Target, a beta-glucanase from an Omnitrophica bacterium: MTRLFQLCMAAALAVGMTAPAAFAKEYKFGDHTSSTLTVKAWQAFGAEEYEDAIVYARKCVELYQEPAREMQAGLEDYVTGTNDEVFSYWALNDVATSLFIQAKSLIALERTDEARAVIQELVDNFTFGQCWDPSGGWFWRPAEAAGELL

Starting binder, an 87-residue minibinder: SLVDIVATLMKDALARILPFLNYAKYGLSLEELEEKLDEALNRAGDDEEKMEKAVDEFAEKYIKSEKKRKKLKKSFKWIAKIAKKIA

Predicted complex (target, then binder):
Amino acid sequence: MTRLFQLCMAAALAVGMTAPAAFAKEYKFGDHTSSTLTVKAWQAFGAEEYEDAIVYARKCVELYQEPAREMQAGLEDYVTGTNDEVFSYWALNDVATSLFIQAKSLIALERTDEARAVIQELVDNFTFGQCWDPSGGWFWRPAEAAGELL
Amino acid sequence: SLVDIVATLMKDALARILPFLNYAKYGLSLEELEEKLDEALNRAGDDEEKMEKAVDEFAEKYIKSEKKRKKLKKSFKWIAKIAKKIA
């Protein structure tokens, strides 16, 4: 039994391919709402689970980037006025926030070239997204914050 | 089902579009609006064209603001595509 396990490990190394699927983490995306995906990304980031944070943030961008781009294209500047008007740009806001979480997570993992690309995408394509800070009771601007990261 | 995924995503969008209820007709709460949207979509079933009509009729019936009605109707078009990716 022990020698069989050792032979299996040696054969895997000799082929020069690890079996990433045998070690791949299964991710649960809940109800797939942009709200849920963004919350999961923040929670993983806060727990210093940066690879998990990237997975949740990338899923949000994958599913919601098209409506976010449409919302961005309809804006010439940041939405000011009532909070509920800002909230109504829900896809733009959550995609911009998710790109910011990705950038911070990539920096924490020392994946700086990838972080730079994510920052550029956020700044160029999702510029006017805003994220609600419930503790302060205001919106902050992911693209502006991302401009300060590198 | 497709309609169950669409209903989940549409209720999330509705809550973001109408976080405070000055825009609902008939004095309805957000929870009551979500129930009515869910009922309308479930009556349509998995038929995307019927779902779109149900969302359009819901928005006209229950939402005061033309701007908010347009945002919800436009959200459905994207959410239907997203729901197919999830399904």
């Amino acid at each position: 039994m022990t020698r069989l396990f050792q032979l299996c490990m040696a054969a895997a190394l000799a082929v020069g391919m690890t079996a990433p699927a045998a070690f791949a983490k299964e991710y649960k995306f809940g109800d797939h709402t942009s709200s849920t995906l963004t919350v999961k990304a923040w929670q993983a980031f806060g727990a210093e689970e940066y690879e998990d944070a990237i997975v949740y943030a990338r899923k949000c961008v994958e599913l919601y980037q098209e409506p976010a781009r449409e919302m961005q294209a309809g804006l010439e500047d940041y939405v000011t006025g009532t909070n509920d008007e800002v909230f109504s740009y829900w896809a733009l806001n959550d995609v911009a926030t998710s790109l910011f979480i990705q950038a911070k997570s990539l920096i924490a993992l020392e994946r700086t070239d990838e972080a730079r690309a994510v920052i550029q995408e956020l700044v160029d394509n999702f510029t006017f997204g805003q994220c609600w800070d419930p503790s302060g009771g205001w919106f902050w601007r992911p693209a502006e914050a991302a401009g300060e990261l590198l | 089902s497709l309609v169950d995924i669409v209903a989940t995503l549409m209720k999330d969008a509705l809550a973001r579009i109408l976080p405070f209820l000055n825009y609902a007709k008939y004095g309805l709460s957000l929870e009551e609006l979500e129930e009515k949207l869910d009922e309308a979509l479930n009556r349509a079933g998995d038929d995307e064209e019927k779902m779109e009509k149900a969302v359009d009729e819901f928005a006209e019936k229950y939402i005061k603001s033309e701007k908010k009605r347009k945002k919800l109707k436009k959200s459905f078009k994207w959410i239907a595509k997203i729901a197919k990716k999830i399904a």

The site centres on the target's Trp90, which meets the binder's Ala13, Arg16 and Ile17 in helix 1 and Ser75 and Ile79 in helix 4. Helix 1 also runs along target residues 31 to 35, and the following loop lies against the target's Asp84 and Phe87. Helix 4 stretches from the target's Asp84 and Glu85, past Glu70, to Leu63 and Tyr64.

All structures and changes in binding here come from computation, not experiment. The starting binder is the first working design, and each new design is built on and compared with the current one.

## Design 1: positions 9 and 16

With phenylalanine in place of Leu9 and glutamate in place of Arg16, this design is expected to be a much weaker binder. No reliable pose emerges. Leu9 originally rests on the target's Thr33, while Arg16 hydrogen bonds to its Ser35, lies against Trp90 and forms a salt bridge with Asp94. Glutamate could repel that aspartate, but the two substitutions cannot be separated here.

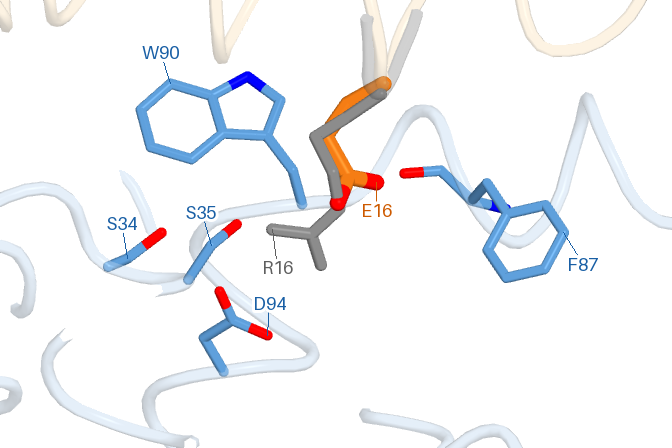
Glutamate in place of Arg16, overlaid on the earlier pose near target Ser35, Trp90 and Asp94, with the old side chain gray, the new one orange and target residues blue. The close-ups each come from a single predicted structure, whose polar contacts are dashed; the text follows the consensus of the predictions, so the two can differ.

## Design 2: position 82

Tyrosine in place of Ile82 is predicted to be very harmful. Isoleucine fits against the target's Leu63 and Tyr64, whereas the variant has no dependable placement. The larger, polar-tipped ring may not fit this hydrophobic patch.

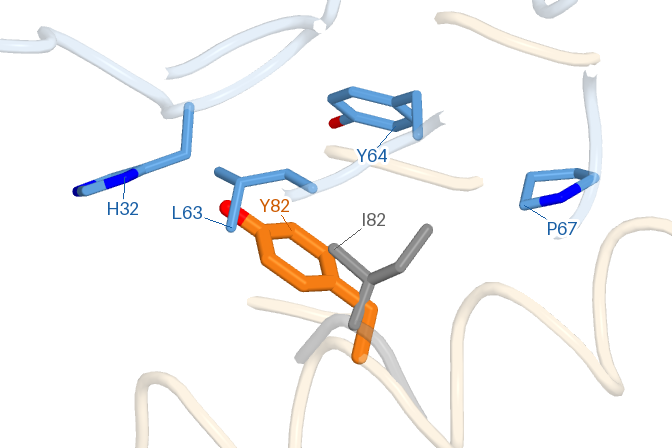
Tyrosine in place of Ile82, beside target Leu63 and Tyr64.

## Design 3: positions 71 and 74

Arginine in place of Lys71 and isoleucine in place of Lys74 are together predicted to be harmless, but no help. Arg71 keeps lysine's contact with the target's Tyr89 and hydrogen bonds to the backbone of Ser88, while Ile74 largely loses touch with the target's Glu70. Gain and loss may cancel, and the working design stays.

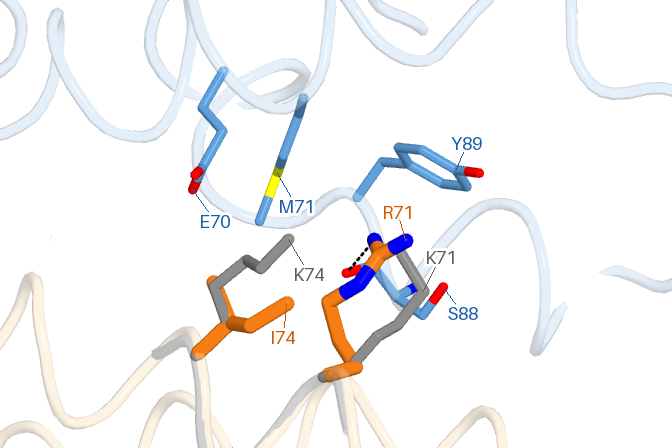
Arginine in place of Lys71 and isoleucine in place of Lys74, near target Glu70, Ser88 and Tyr89.

## Design 4: positions 16, 68, 71 and 78

The modelled interaction gets much weaker with valine in place of Arg16, histidine in place of Lys68, tryptophan in place of Lys71 and glutamine in place of Trp78. The binding position becomes uncertain. Besides Arg16's network, the substitutions remove the lysine that bonds to the target's Asp84 backbone and the ring that covers its Glu66, Pro67 and Glu70. Any of these could matter.

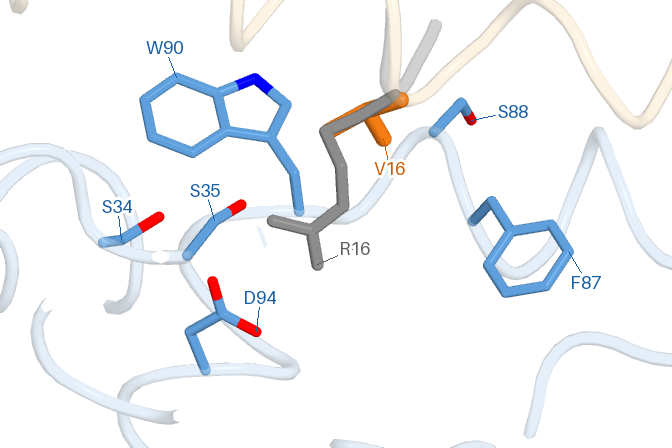
Valine in place of Arg16, overlaid on the earlier pose near target Ser35, Trp90 and Asp94.

## Design 5: position 9

Phenylalanine in place of Leu9, alone this time, is expected to give a much weaker binder. The ring keeps the target's Thr33 and adds His32, but elsewhere Ile17 moves from the target's Trp90 to Ser88, and Ile86 leaves the target's Leu63. The bulk seems to shift the binder, which a new salt bridge from Lys68 does not offset. Design 1's result therefore need not come from its glutamate.

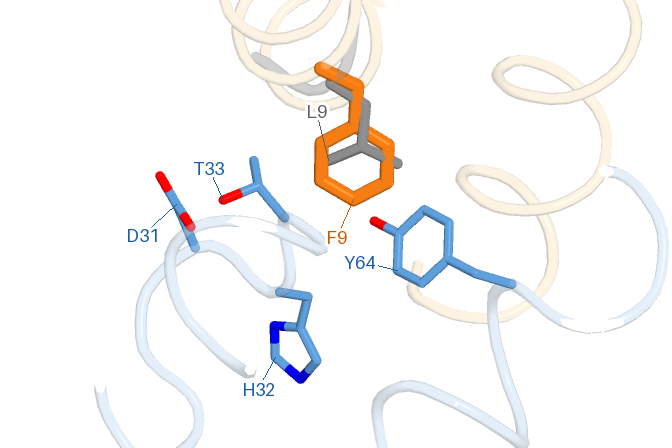
Phenylalanine in place of Leu9, beside target His32 and Thr33.

## Design 6: positions 9, 16, 17 and 68

Valine in place of Leu9, tyrosine in place of Arg16, proline in place of Ile17 and glutamine in place of Lys68 are jointly predicted to be very harmful. No trustworthy pose remains. Two positive charges facing an acidic surface are gone, and proline may distort helix 1 where isoleucine meets the target's Trp90.

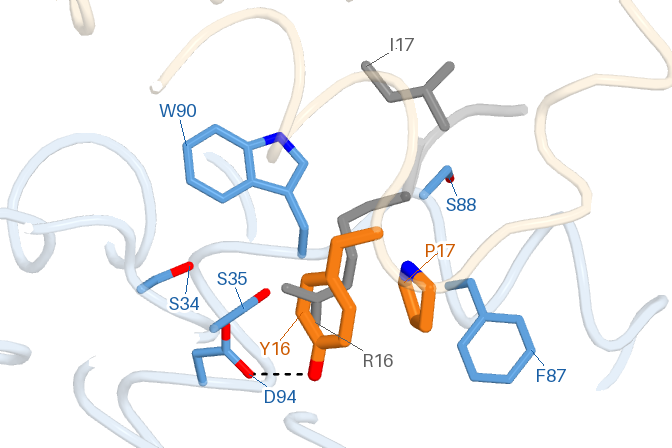
Tyrosine in place of Arg16 and proline in place of Ile17, near target Trp90 and Asp94.

## Design 7: positions 13, 71, 75 and 86

This design has threonine in place of Ala13, leucine in place of Lys71, threonine in place of Ser75 and glutamine in place of Ile86. The modelled interaction gets weaker. Both threonines touch the target's Trp90, but serine's hydrogen bond to it disappears, as does Ile79's contact, perhaps through crowding. Leu71 misses the target's Tyr89, and Gln86 gives up the target's Leu63 while bonding to His32. New polar contacts elsewhere apparently do not compensate.

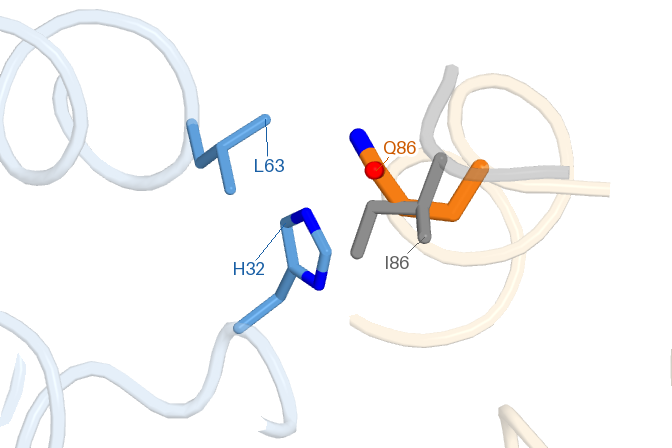
Glutamine in place of Ile86, beside target His32 and Leu63.

## Design 8: positions 8, 17, 71 and 74

A much weaker binder is expected from lysine in place of Thr8, alanine in place of Ile17, glutamate in place of Lys71 and arginine in place of Lys74. Arg74 gains a salt bridge with the target's Glu70, but the other three only graze the target, loosening contacts with its Asp31, Trp90 and Tyr89. Hydrogen bonds from Arg16 and Lys68 also go, suggesting that the whole interface slackens.

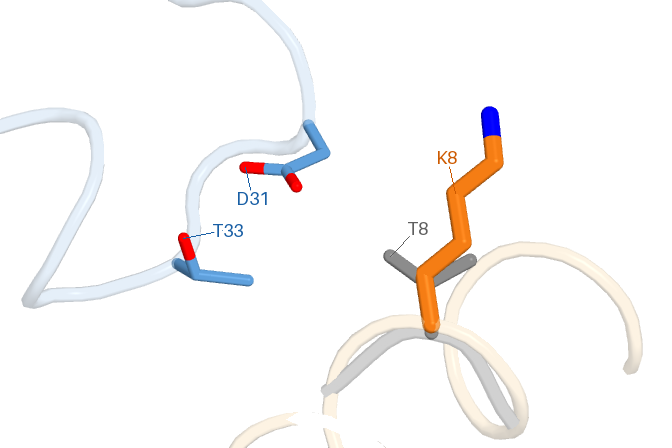
Lysine in place of Thr8, near target Asp31 and Thr33.

## Design 9: positions 22 and 51

Lysine in place of Asn22 and leucine in place of Met51 are predicted to be helpful. Neither original residue has a lasting target contact. Lys22, in the loop, just brushes the target's Asp84, and Leu51, in helix 3, touches no target residue steadily. Charge attraction or better internal packing might contribute, but the contacts do not settle it. This becomes the working design.

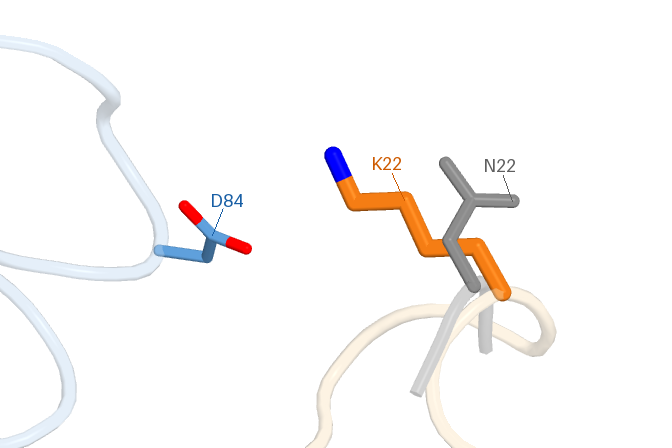
Lysine in place of Asn22, near target Asp84.

## Design 10: position 68

With histidine in place of Lys68, the modelled interaction gets weaker. The hydrogen bond to the target's Asp84 backbone vanishes, Tyr23 loses the same aspartate, and Ile17 leaves the target's Trp90. Shorter and mostly uncharged, histidine probably cannot hold this acidic edge as lysine does.

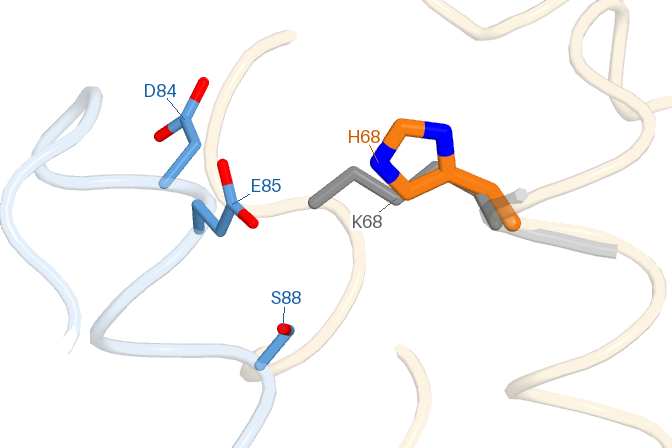
Histidine in place of Lys68, near target Asp84, Glu85 and Ser88.

## Design 11: positions 12, 68, 82 and 85

Serine in place of Asp12, arginine in place of Lys68, valine in place of Ile82 and methionine in place of Lys85 are expected to make a much weaker binder. The three helix 4 replacements keep their predecessors' contacts. Ser12, however, lacks aspartate's hydrogen bond to the target's Ser35, Arg16 loses its own, and Ile79 leaves the target's Trp90. Position 12 is a suspect, though it is not isolated.

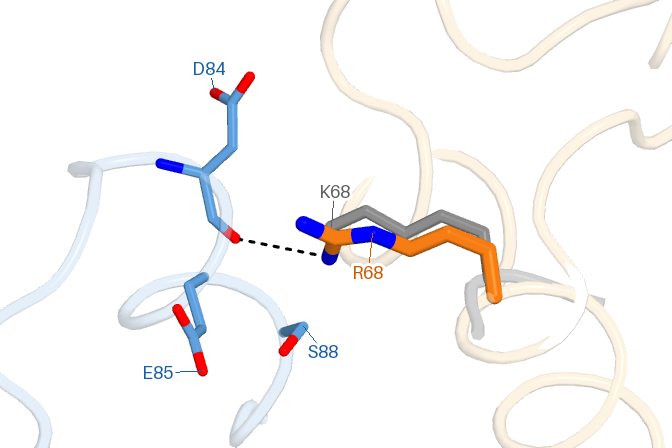
Arginine in place of Lys68, near target Asp84, Glu85 and Ser88.

## Design 12: positions 9, 68, 71 and 78

Histidine in place of Leu9, glutamate in place of Lys68, histidine in place of Lys71 and valine in place of Trp78 are predicted to be very harmful together. The binder cannot be placed reliably. Glutamate brings negative charge toward the target's Asp84, and valine offers neither tryptophan's broad face nor its hydrogen bond to the target's Glu70. Both are plausible contributors.

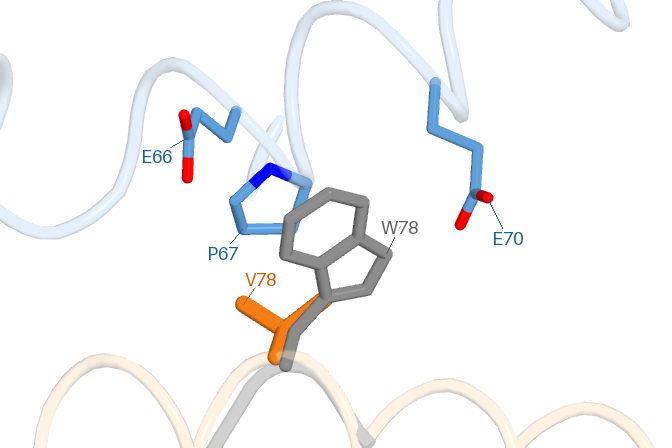
Valine in place of Trp78, overlaid on the earlier pose near target Glu66, Pro67 and Glu70.

## Design 13: position 9

Isoleucine in place of Leu9 is expected to give a stronger binder. The side chain switches from the target's Thr33 to Tyr64, and Lys71 regains a contact with the target's Tyr89. Isoleucine has leucine's size but branches nearer the backbone, which may seat it against the aromatic ring without phenylalanine's bulk. The working design takes up this substitution.

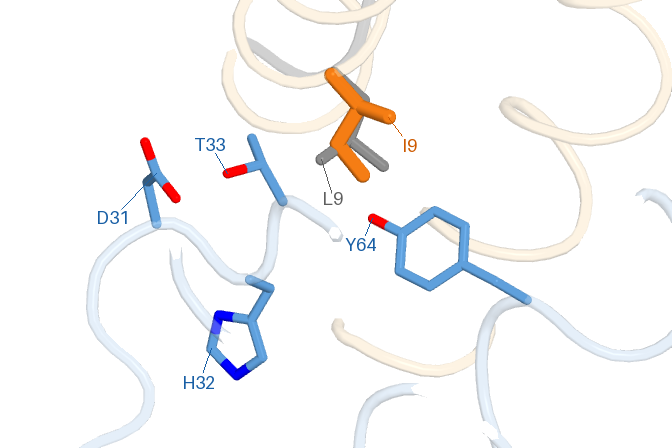
Isoleucine in place of Leu9, near target Thr33 and Tyr64.

## Design 14: positions 20 and 34

With glycine in place of both Phe20 and the binder's Glu34, the modelled interaction is essentially unchanged. Position 20 stops touching the target's Asp84, and Lys71 loses the target's Tyr89, while position 34 in helix 2 has no stable target contact either way. The lost contacts seem dispensable, but neither glycine is adopted here.

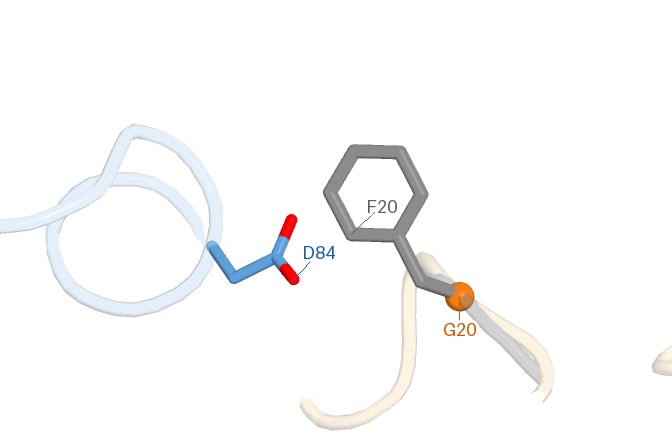
Glycine in place of Phe20, near target Asp84.

## Design 15: positions 12 and 78

The modelled interaction gets much weaker with asparagine in place of Asp12 and isoleucine in place of Trp78. No convincing complex is found. One substitution removes the charge from a group that bonds to the target's Ser35, and the other removes the ring spanning its Glu66, Pro67 and Glu70. Either or both could be responsible.

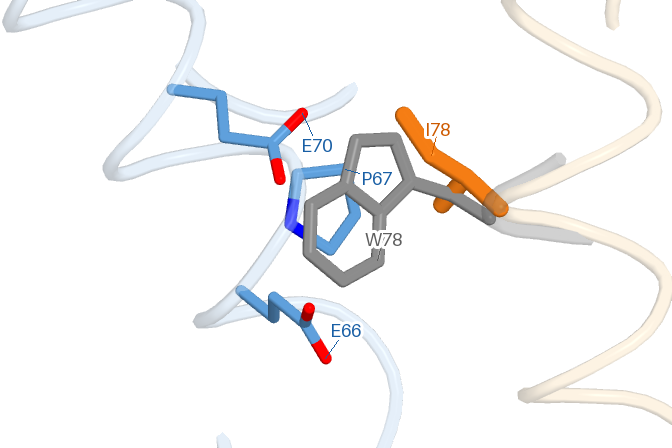
Isoleucine in place of Trp78, near target Glu66, Pro67 and Glu70.

## Design 16: position 68

Phenylalanine in place of Lys68 is predicted to be very harmful. In the working design this lysine only skims the target's Asp84, Glu85 and Ser88, and the ring makes similarly faint contact. Yet Tyr23 loses its bond to the target's Asp84, Ile9 leaves the target's Tyr64, and Lys71 leaves its Tyr89. As with histidine, losing positive charge may unsettle the wider pose.

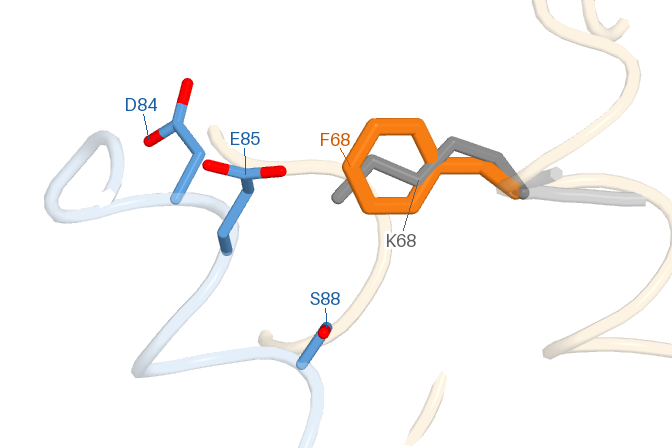
Phenylalanine in place of Lys68, near target Asp84, Glu85 and Ser88.

## Design 17: positions 12 and 13

A much weaker binder is expected with glycine in place of Asp12 and proline in place of Ala13. The pose is left unresolved. The original residues meet the target's Thr33, Ser35 and Trp90, and both replacements tend to destabilize helices, so helix 1 itself may suffer.

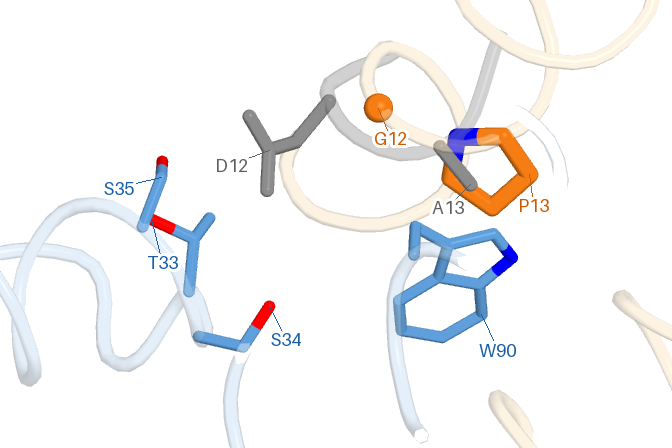
Glycine in place of Asp12 and proline in place of Ala13, near target Thr33, Ser35 and Trp90.

## Design 18: positions 19, 20, 26 and 76

Alanine in place of Pro19, glycine in place of Phe20, asparagine in place of Tyr26 and tyrosine in place of Phe76 are jointly predicted to be helpful. Ala19 keeps proline's contacts with the target's Asp84 and Phe87, and the other three make no sustained target contact. Arg16 adds a hydrogen bond to the target's Ser34, while Lys71 loses the target's Tyr89. A more pliable loop may help helix 1 settle, but no single substitution can be credited. All four are kept.

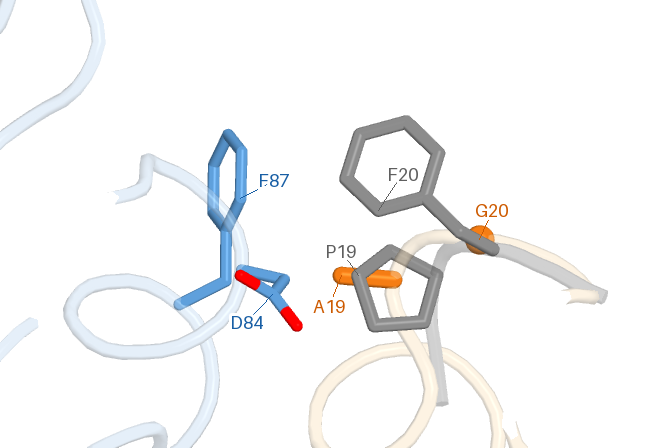
Alanine in place of Pro19 and glycine in place of Phe20, near target Asp84 and Phe87.

## What the target wants

Design 18 is the best overall, combining its substitutions with those of designs 9 and 13. It has a confidently modelled interface and is expected to be a much stronger binder than the start.

Final sequence: SLVDIVATIMKDALARILAGLKYAKNGLSLEELEEKLDEALNRAGDDEEKLEKAVDEFAEKYIKSEKKRKKLKKSYKWIAKIAKKIA

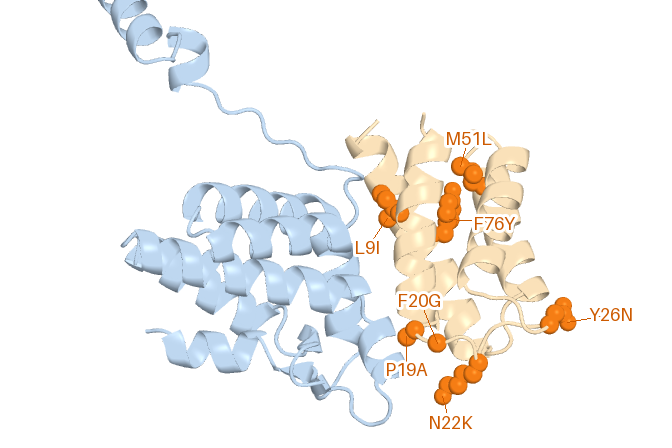
The final complex, with the target pale blue, the binder pale orange and side chains that differ from the start as orange spheres.

The predictions favor surrounding the target's Trp90 with small residues at binder positions 13 and 75, aliphatic ones at 17 and 79, and Arg16, which also reaches the target's Ser34, Ser35 and Asp94. Binder Asp12 shares the hold on Ser35, and Trp78 covers the target's Glu66, Pro67 and Glu70. Every design altering these positions is predicted to be weaker, though always with other substitutions present.

The single substitutions give firmer guidance. Near the target's Tyr64, the predictions favor isoleucine at binder positions 9 and 82, and disfavor phenylalanine and tyrosine there, respectively. Beside the target's Asp84, they favor lysine at 68 over histidine or phenylalanine, with Tyr23 bonding to the same aspartate. Binder positions 19, 20, 71 and 74 appear more tolerant. What the predictions suggest avoiding is extra bulk at the hydrophobic patch, lost positive charge at the acidic edge, and proline in the contact face of helix 1.